The target is a bacterial plasmid stabilization system protein.

Target sequence: MSPRRRLVFRPGARAEIREARGWYEARVAGLGRRFLADLDATMTHIVERPEMYQAIADSSGDRRALLRRFPYSVVYRVTSAEIVVLACLHHRQDLDAWRPPAR

Starting binder: MSKLNEKIVKELLKIYKKLKKKVEEDIDYLDLYQEIKTLIFNVEDEQSPESIIEQMEEVIKNAKKLDTKDKKLAKEIIKLAKKFIKKLS

Folding the sequences together gives this model.
Amino acid sequence: MSPRRRLVFRPGARAEIREARGWYEARVAGLGRRFLADLDATMTHIVERPEMYQAIADSSGDRRALLRRFPYSVVYRVTSAEIVVLACLHHRQDLDAWRPPAR
Amino acid sequence: MSKLNEKIVKELLKIYKKLKKKVEEDIDYLDLYQEIKTLIFNVEDEQSPESIIEQMEEVIKNAKKLDTKDKKLAKEIIKLAKKFIKKLS
């Protein structure tokens, strides 16, 4: 059986997650923690079934998973050994203008 | 599950619980938290010793990124990973 793939975060995605957590925490104490819990659950689903979420058009197969409780999406790429988290974007961001990182 | 794998999971769960609390307050723990979570699953799934050793080596690499922020936890994780690499070898 193949092992579950490692999650690897691009620096930009990590920065976006940090920013989102901070934004929510500043609004309501504890809300940033709830954002991270929703993100964590979403990442668990991505690792379990990486090909289940919708592929992004014109992205060479990069995929988008929507968080359940927060208006954010995780953009990721599946390789043989890794799931690369490329971005964590608020739904009001224009995904059609988003460009995957080189490579 | 083998006795060694049971011991590995037990020790990794202790680390997992610490990291889960840390990441709630500081995203710098995110990569290591996710990597430990994946490693526990793969040990429970009885993946090959070679695969688990490779993942332990990645854990060491990620733990070193925390050396300046949380030297005590980084050293704890590195020591544990090196111990299990030796036992799996």

All structures and outcomes here are computed predictions, and none has been confirmed by experiment.

## Variant 1

Here swapping the binder's glutamate 24 to aspartate and aspartate 28 to asparagine lowers predicted binding. Asp24 gains a salt bridge to the target's Arg33, but neutral Asn28 trades its bridge to the target's Arg18 for a hydrogen bond. The binder's Glu25 also loses its bridge to the target's Arg21. Lost charge pairing may be the cost, and the starting binder remains the working design.

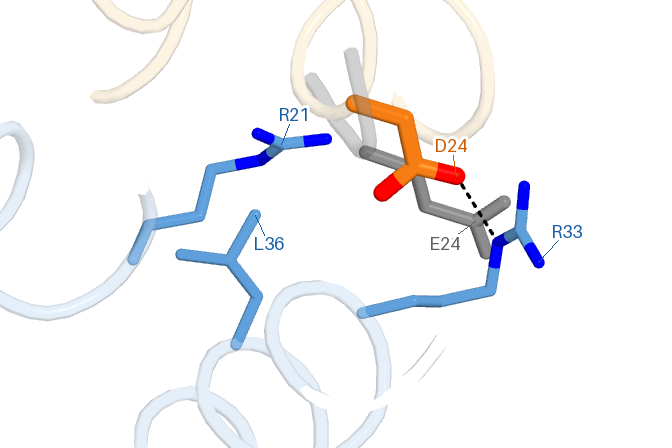
Glutamate 24 to aspartate near the target's Arg21 and Arg33, with the old side chain gray, the new one orange and target residues blue. Throughout, dashed lines are the polar contacts of just the one model drawn; the description keeps to bonds found in a majority of the models.

## Variant 2

Swapping glutamate 25 to tryptophan, leucine 30 to alanine and phenylalanine 41 to tryptophan greatly weakens predicted binding. The original side chains pair with the target's Arg21 and rest against its Phe9 and Arg4, respectively. The variant has no reliable modelled placement, so the cause is unclear, and it is dropped.

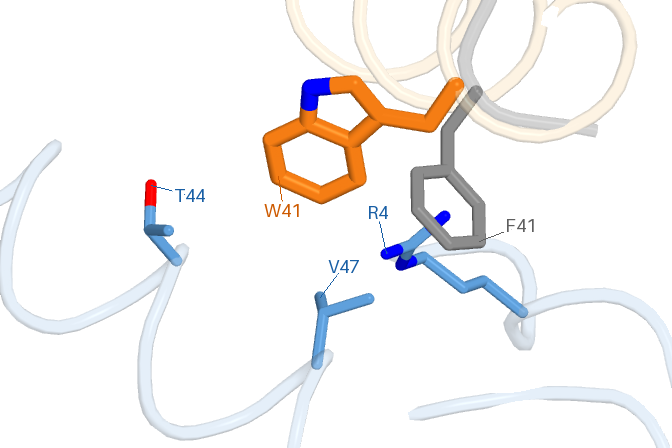
Phenylalanine 41 to tryptophan beside the target's Arg4, Thr44 and Val47.

## Variant 3

Carrying aspartate 28 to tryptophan and glutamine 47 to valine, the binder is predicted to underperform the working design. Trp28 cannot form a salt bridge and only grazes the target's Arg18. Val47, in a loop, still touches the target's Pro3 but loses the hydrogen bond to its Met1 backbone. Either loss could matter, and neither swap stays.

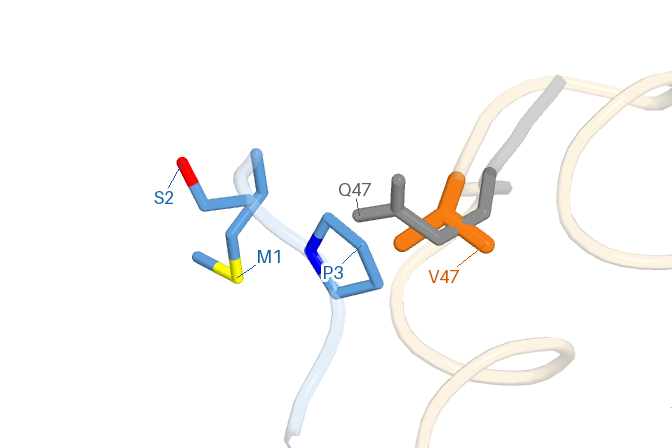
Glutamine 47 to valine beside the target's Met1, Ser2 and Pro3.

## Variant 4

Here glutamate 25 to glutamine, isoleucine 27 to methionine and serine 51 to asparagine sharply lower predicted binding. Uncharged Gln25 gives up the bridge to the target's Arg21. Met27 keeps the target's Ile17, Arg18 and Leu36 but loses Arg14, while position 51 stays peripheral. Both charge and fit may suffer, and the swaps are discarded.

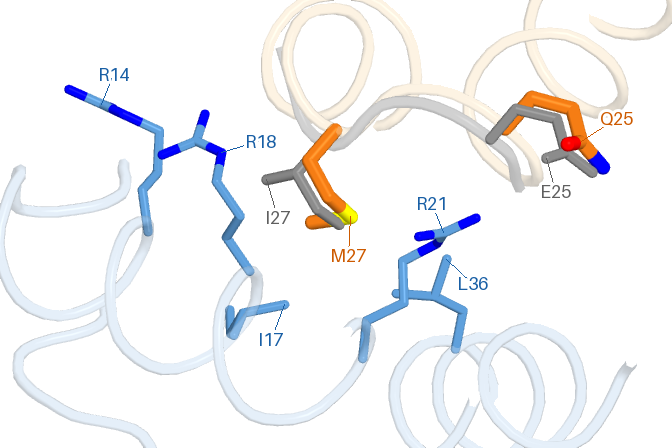
Isoleucine 27 to methionine and glutamate 25 to glutamine near the target's Ile17, Arg18 and Arg21.

## Variant 5

Swapping glutamate 25 to glutamine, isoleucine 27 to aspartate and lysine 37 to aspartate greatly weakens predicted binding. No dependable pose emerges. Plausibly, Asp27 puts charge in a hydrophobic spot, and Asp37 repels the target's Asp40, which the lysine paired with. The working design stands.

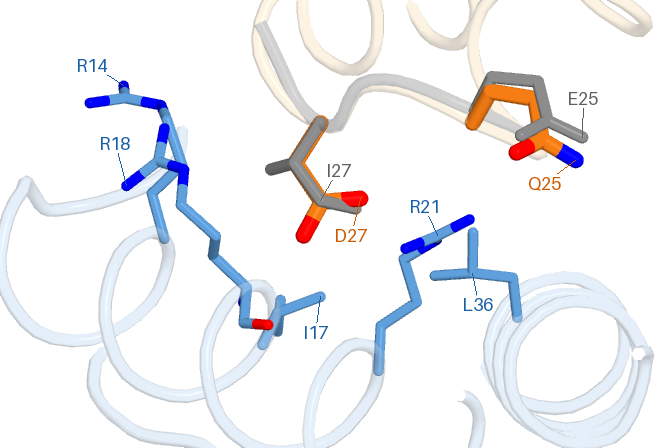
Isoleucine 27 to aspartate and glutamate 25 to glutamine, laid onto the earlier pose near the target's Ile17 and Arg21.

## Variant 6

With glutamate 24 to aspartate and glutamine 55 to asparagine, the binder outperforms the working design in predicted binding. Position 24 keeps its contacts with the target's Arg21 and Arg33, and Asn55 merely brushes the target's Arg6, which the binder's Thr38 now touches. These small shifts hardly explain the gain. Both swaps carry forward.

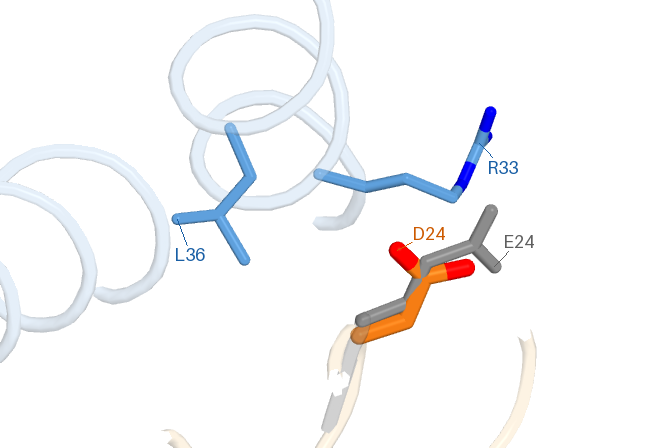
Glutamate 24 to aspartate beside the target's Arg33 and Leu36.

## Variant 7

Here valine 23 to lysine and glutamate 54 to serine raise predicted binding. The valine, in the first helix, scarcely reaches the target, whereas Lys23 forms a salt bridge with the target's Asp40. The binder's Glu25 now bridges to the target's Arg33. Position 54 has no steady contact either way, so the new charge pairs are the likelier explanation. This becomes the working design.

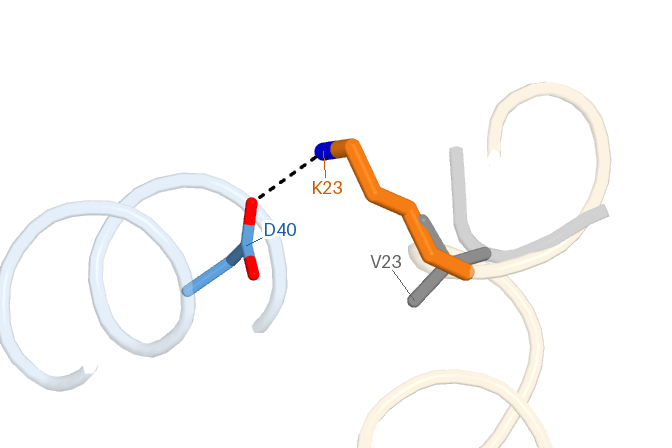
Valine 23 to lysine beside the target's Asp40, with the old binder laid onto the new pose.

## Variant 8

Swapping lysine 23 to valine, aspartate 24 to glutamate and asparagine 55 to glutamine weakens predicted binding. These reversals remove the bridge to the target's Asp40, and the binder's Asp26 loses its bridge to the target's Arg18. Ser54 is still present, so it seems insufficient on its own. The reversals are not kept.

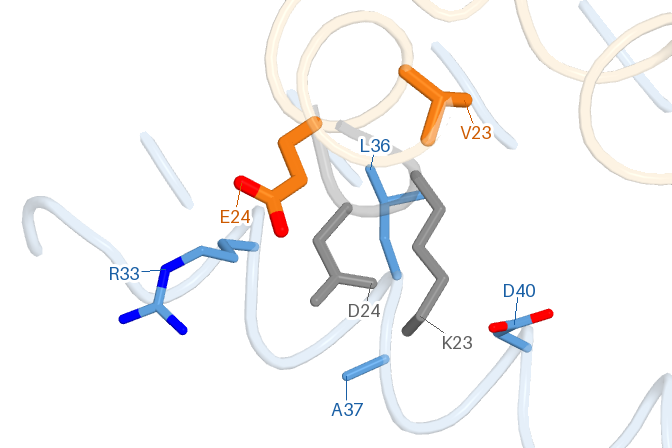
Aspartate 24 to glutamate and lysine 23 to valine near the target's Arg33, Ala37 and Asp40.

## Variant 9

Carrying glutamate 25 to tyrosine, tyrosine 33 to threonine and glutamate 35 to tyrosine, the binder falls far below the working design in predicted binding. The swaps remove the acid paired with the target's Arg33 and the ring against its Asp40, and add bulk near its Leu7. Without a trustworthy pose, these are only possible causes. The variant is set aside.

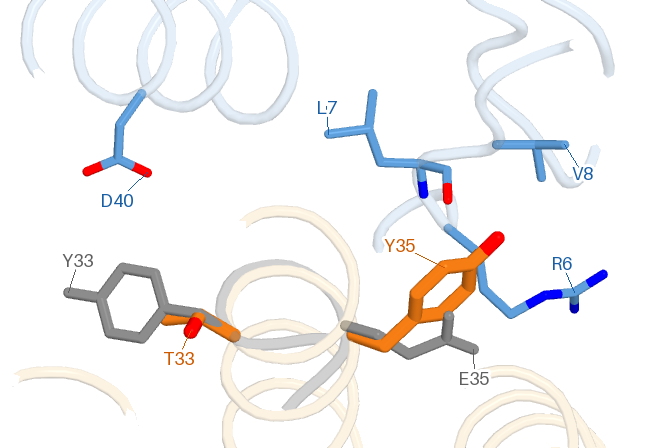
Glutamate 35 to tyrosine and tyrosine 33 to threonine, laid onto the earlier pose near the target's Leu7 and Asp40.

## Variant 10

Here aspartate 31 to glutamate, glutamate 35 to glutamine and glutamate 58 to glutamine raise predicted binding. In the second helix, the longer Glu31 keeps the bridge to the target's Arg14 and adds a hydrogen bond to its Phe9 backbone. Gln35 turns a faint contact into a hydrogen bond with the target's Leu7 backbone, while Gln58 still lies against the target's Arg6. Engaging this strand's backbone probably helps, and all three swaps join the working design.

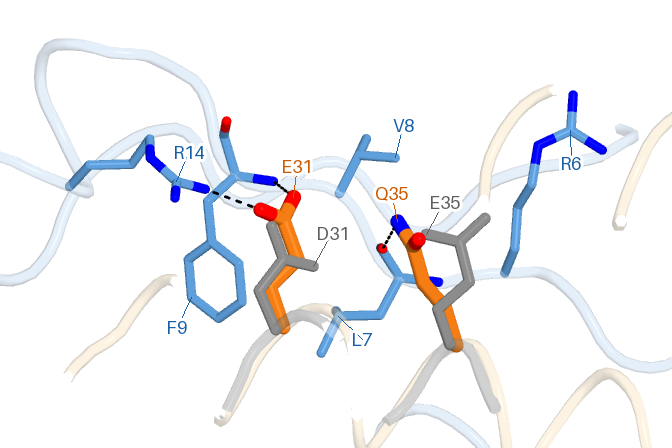
Aspartate 31 to glutamate and glutamate 35 to glutamine near the target's Leu7, Phe9 and Arg14.

## Variant 11

Swapping tyrosine 33 to arginine, glutamine 35 to glutamate and aspartate 45 to phenylalanine greatly weakens predicted binding. Arg33 on the binder bridges to the target's Asp40, but the binder's Lys23 loses that partner, suggesting competition. Glu35 gives up the backbone hydrogen bond, and Phe45's new contact with the target's Met1 evidently cannot compensate. None is retained.

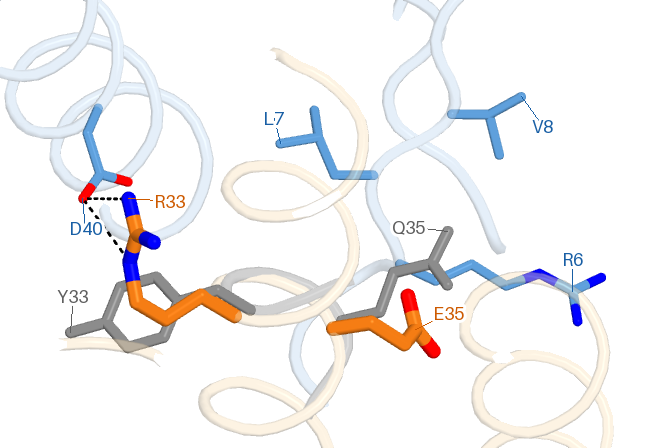
Glutamine 35 to glutamate and tyrosine 33 to arginine near the target's Leu7 and Asp40.

## Variant 12

With glutamine 35 to asparagine and glutamine 58 to valine, the binder roughly matches the working design in predicted binding. The shorter amide still bonds to the target's Leu7 backbone, and valine still touches its Arg6. Both roles seem preserved, and the working design is unchanged.

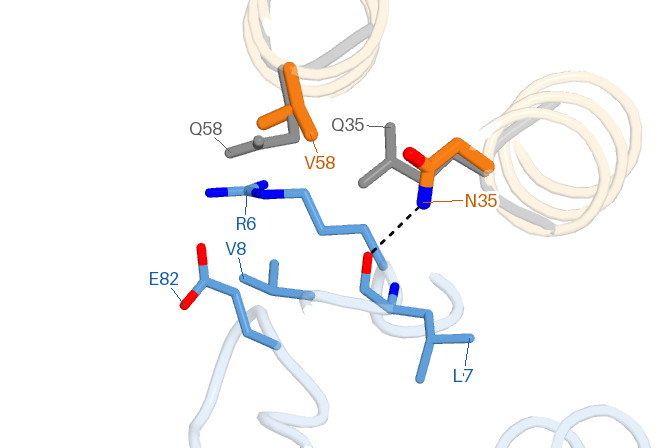
Glutamine 58 to valine and glutamine 35 to asparagine near the target's Arg6 and Leu7.

## Variant 13

Here glutamate 25 to aspartate and serine 51 to threonine keep predicted binding about steady. Asp25 retains the contacts with the target's Arg21 and Arg33, suggesting that charge matters more than length. Thr51 settles against the target's Pro3 without evident benefit. Neither swap is adopted.

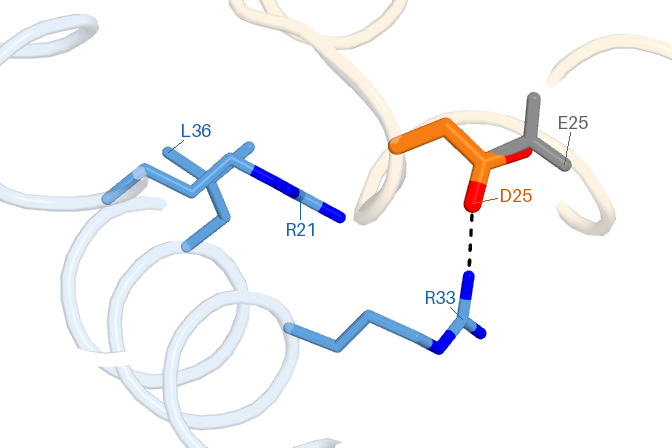
Glutamate 25 to aspartate beside the target's Arg21 and Arg33.

## Variant 14

Swapping leucine 30 to phenylalanine and glutamine 58 to asparagine greatly weakens predicted binding. Phe30 reaches the target's Met43 but leaves its Phe9, as does the binder's Ile27. Asn58 exchanges contact with the target's Arg6 for a bond to its Leu7 backbone. The larger ring may disturb the hydrophobic fit, and the variant is dropped.

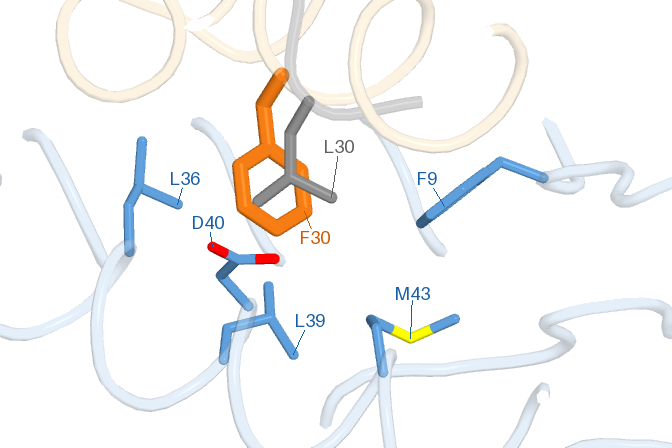
Leucine 30 to phenylalanine among the target's Phe9, Leu36, Leu39 and Met43.

## Variant 15

Carrying glutamate 31 to aspartate and phenylalanine 41 to leucine, the binder is predicted to underperform the working design. Asp31 keeps its bridge to the target's Arg14 but loses the bond to its Phe9 backbone. Leu41 still touches the target's Arg4. The result hints that glutamate's reach is useful, and the working design stays.

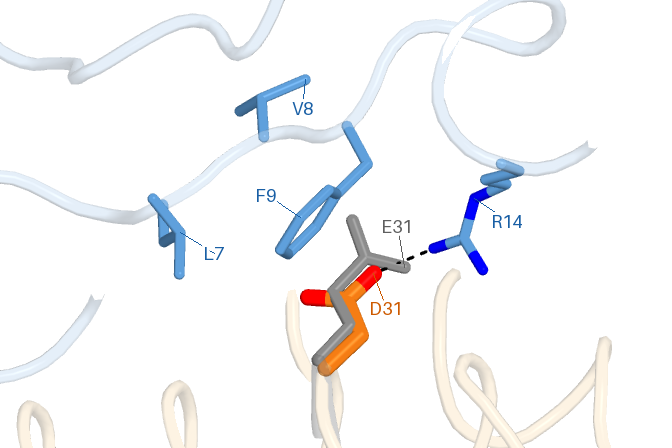
Glutamate 31 to aspartate beside the target's Phe9 and Arg14.

## Variant 16

Here isoleucine 27 to asparagine and glutamine 58 to lysine sharply lower predicted binding. The binder has no convincing placement. A polar amide probably suits the target's Phe9 and Ile17 poorly, and lysine may be repelled by its Arg6. Both swaps are discarded.

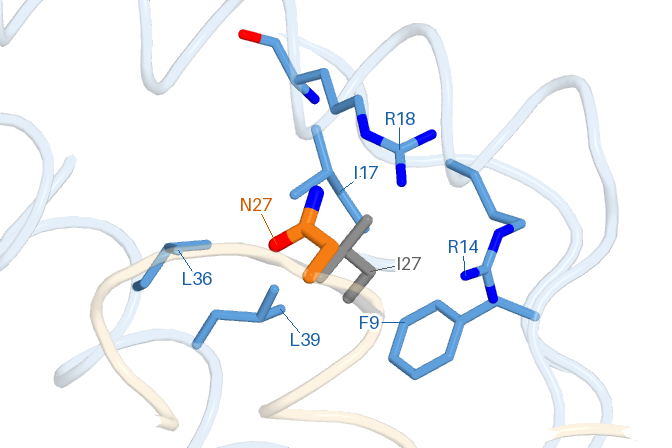
Isoleucine 27 to asparagine, laid onto the earlier pose near the target's Phe9 and Ile17.

## Variant 17

Swapping isoleucine 27 to valine and threonine 38 to tyrosine greatly weakens predicted binding. Val27 keeps the same partners with less bulk. Tyr38 adds contact with the target's Arg5, but the binder's Asn42 loses its hold on the target's Pro3 and Arg4, perhaps crowded out by the ring. Neither swap stays.

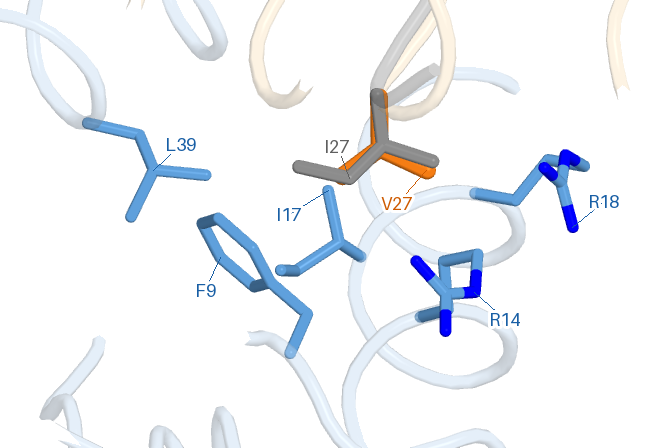
Isoleucine 27 to valine among the target's Phe9, Arg14, Ile17 and Arg18.

## What the predictions favor

The best design is variant 10, predicted to bind far better than the starting binder. It carries Lys23, Asp24, Glu31, Gln35, Ser54, Asn55 and Gln58.

Final binder: MSKLNEKIVKELLKIYKKLKKKKDEDIDYLELYQQIKTLIFNVEDEQSPESIISNMEQVIKNAKKLDTKDKKLAKEIIKLAKKFIKKLS

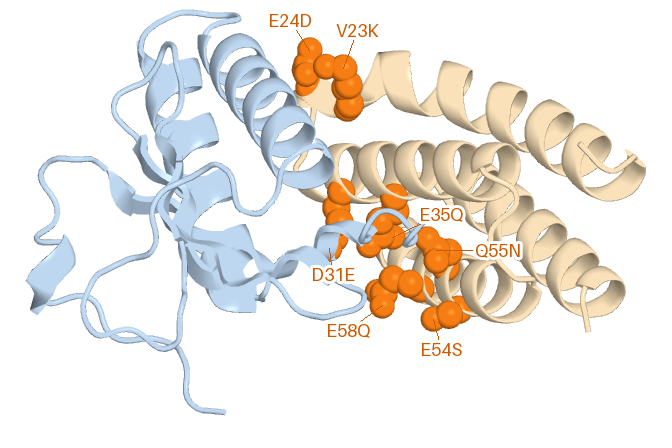
The final complex, with the target pale blue, the binder pale orange and side chains that differ from the start as orange spheres.

Swaps came in groups, so each position's role is an inference. The predictions favor acids at binder positions 25, 26, 28 and 31, facing the target's Arg14, Arg18 and Arg33, and a lysine at 23 for its Asp40. Between them, the binder's Ile27 and Leu30 cover a hydrophobic patch that includes the target's Phe9, Ile17 and Leu39. Every variant replacing either fares far worse.

Along the target's N-terminal stretch, the predictions favor side chains that hydrogen bond to backbone: glutamate at binder position 31, an amide at 35, asparagine at 42 and glutamine at 47. They disfavor removing the charge at 25 or 28, adding bulk at 30 or 38, reversing the charge at 37, and placing a positive side chain at 33 or 58.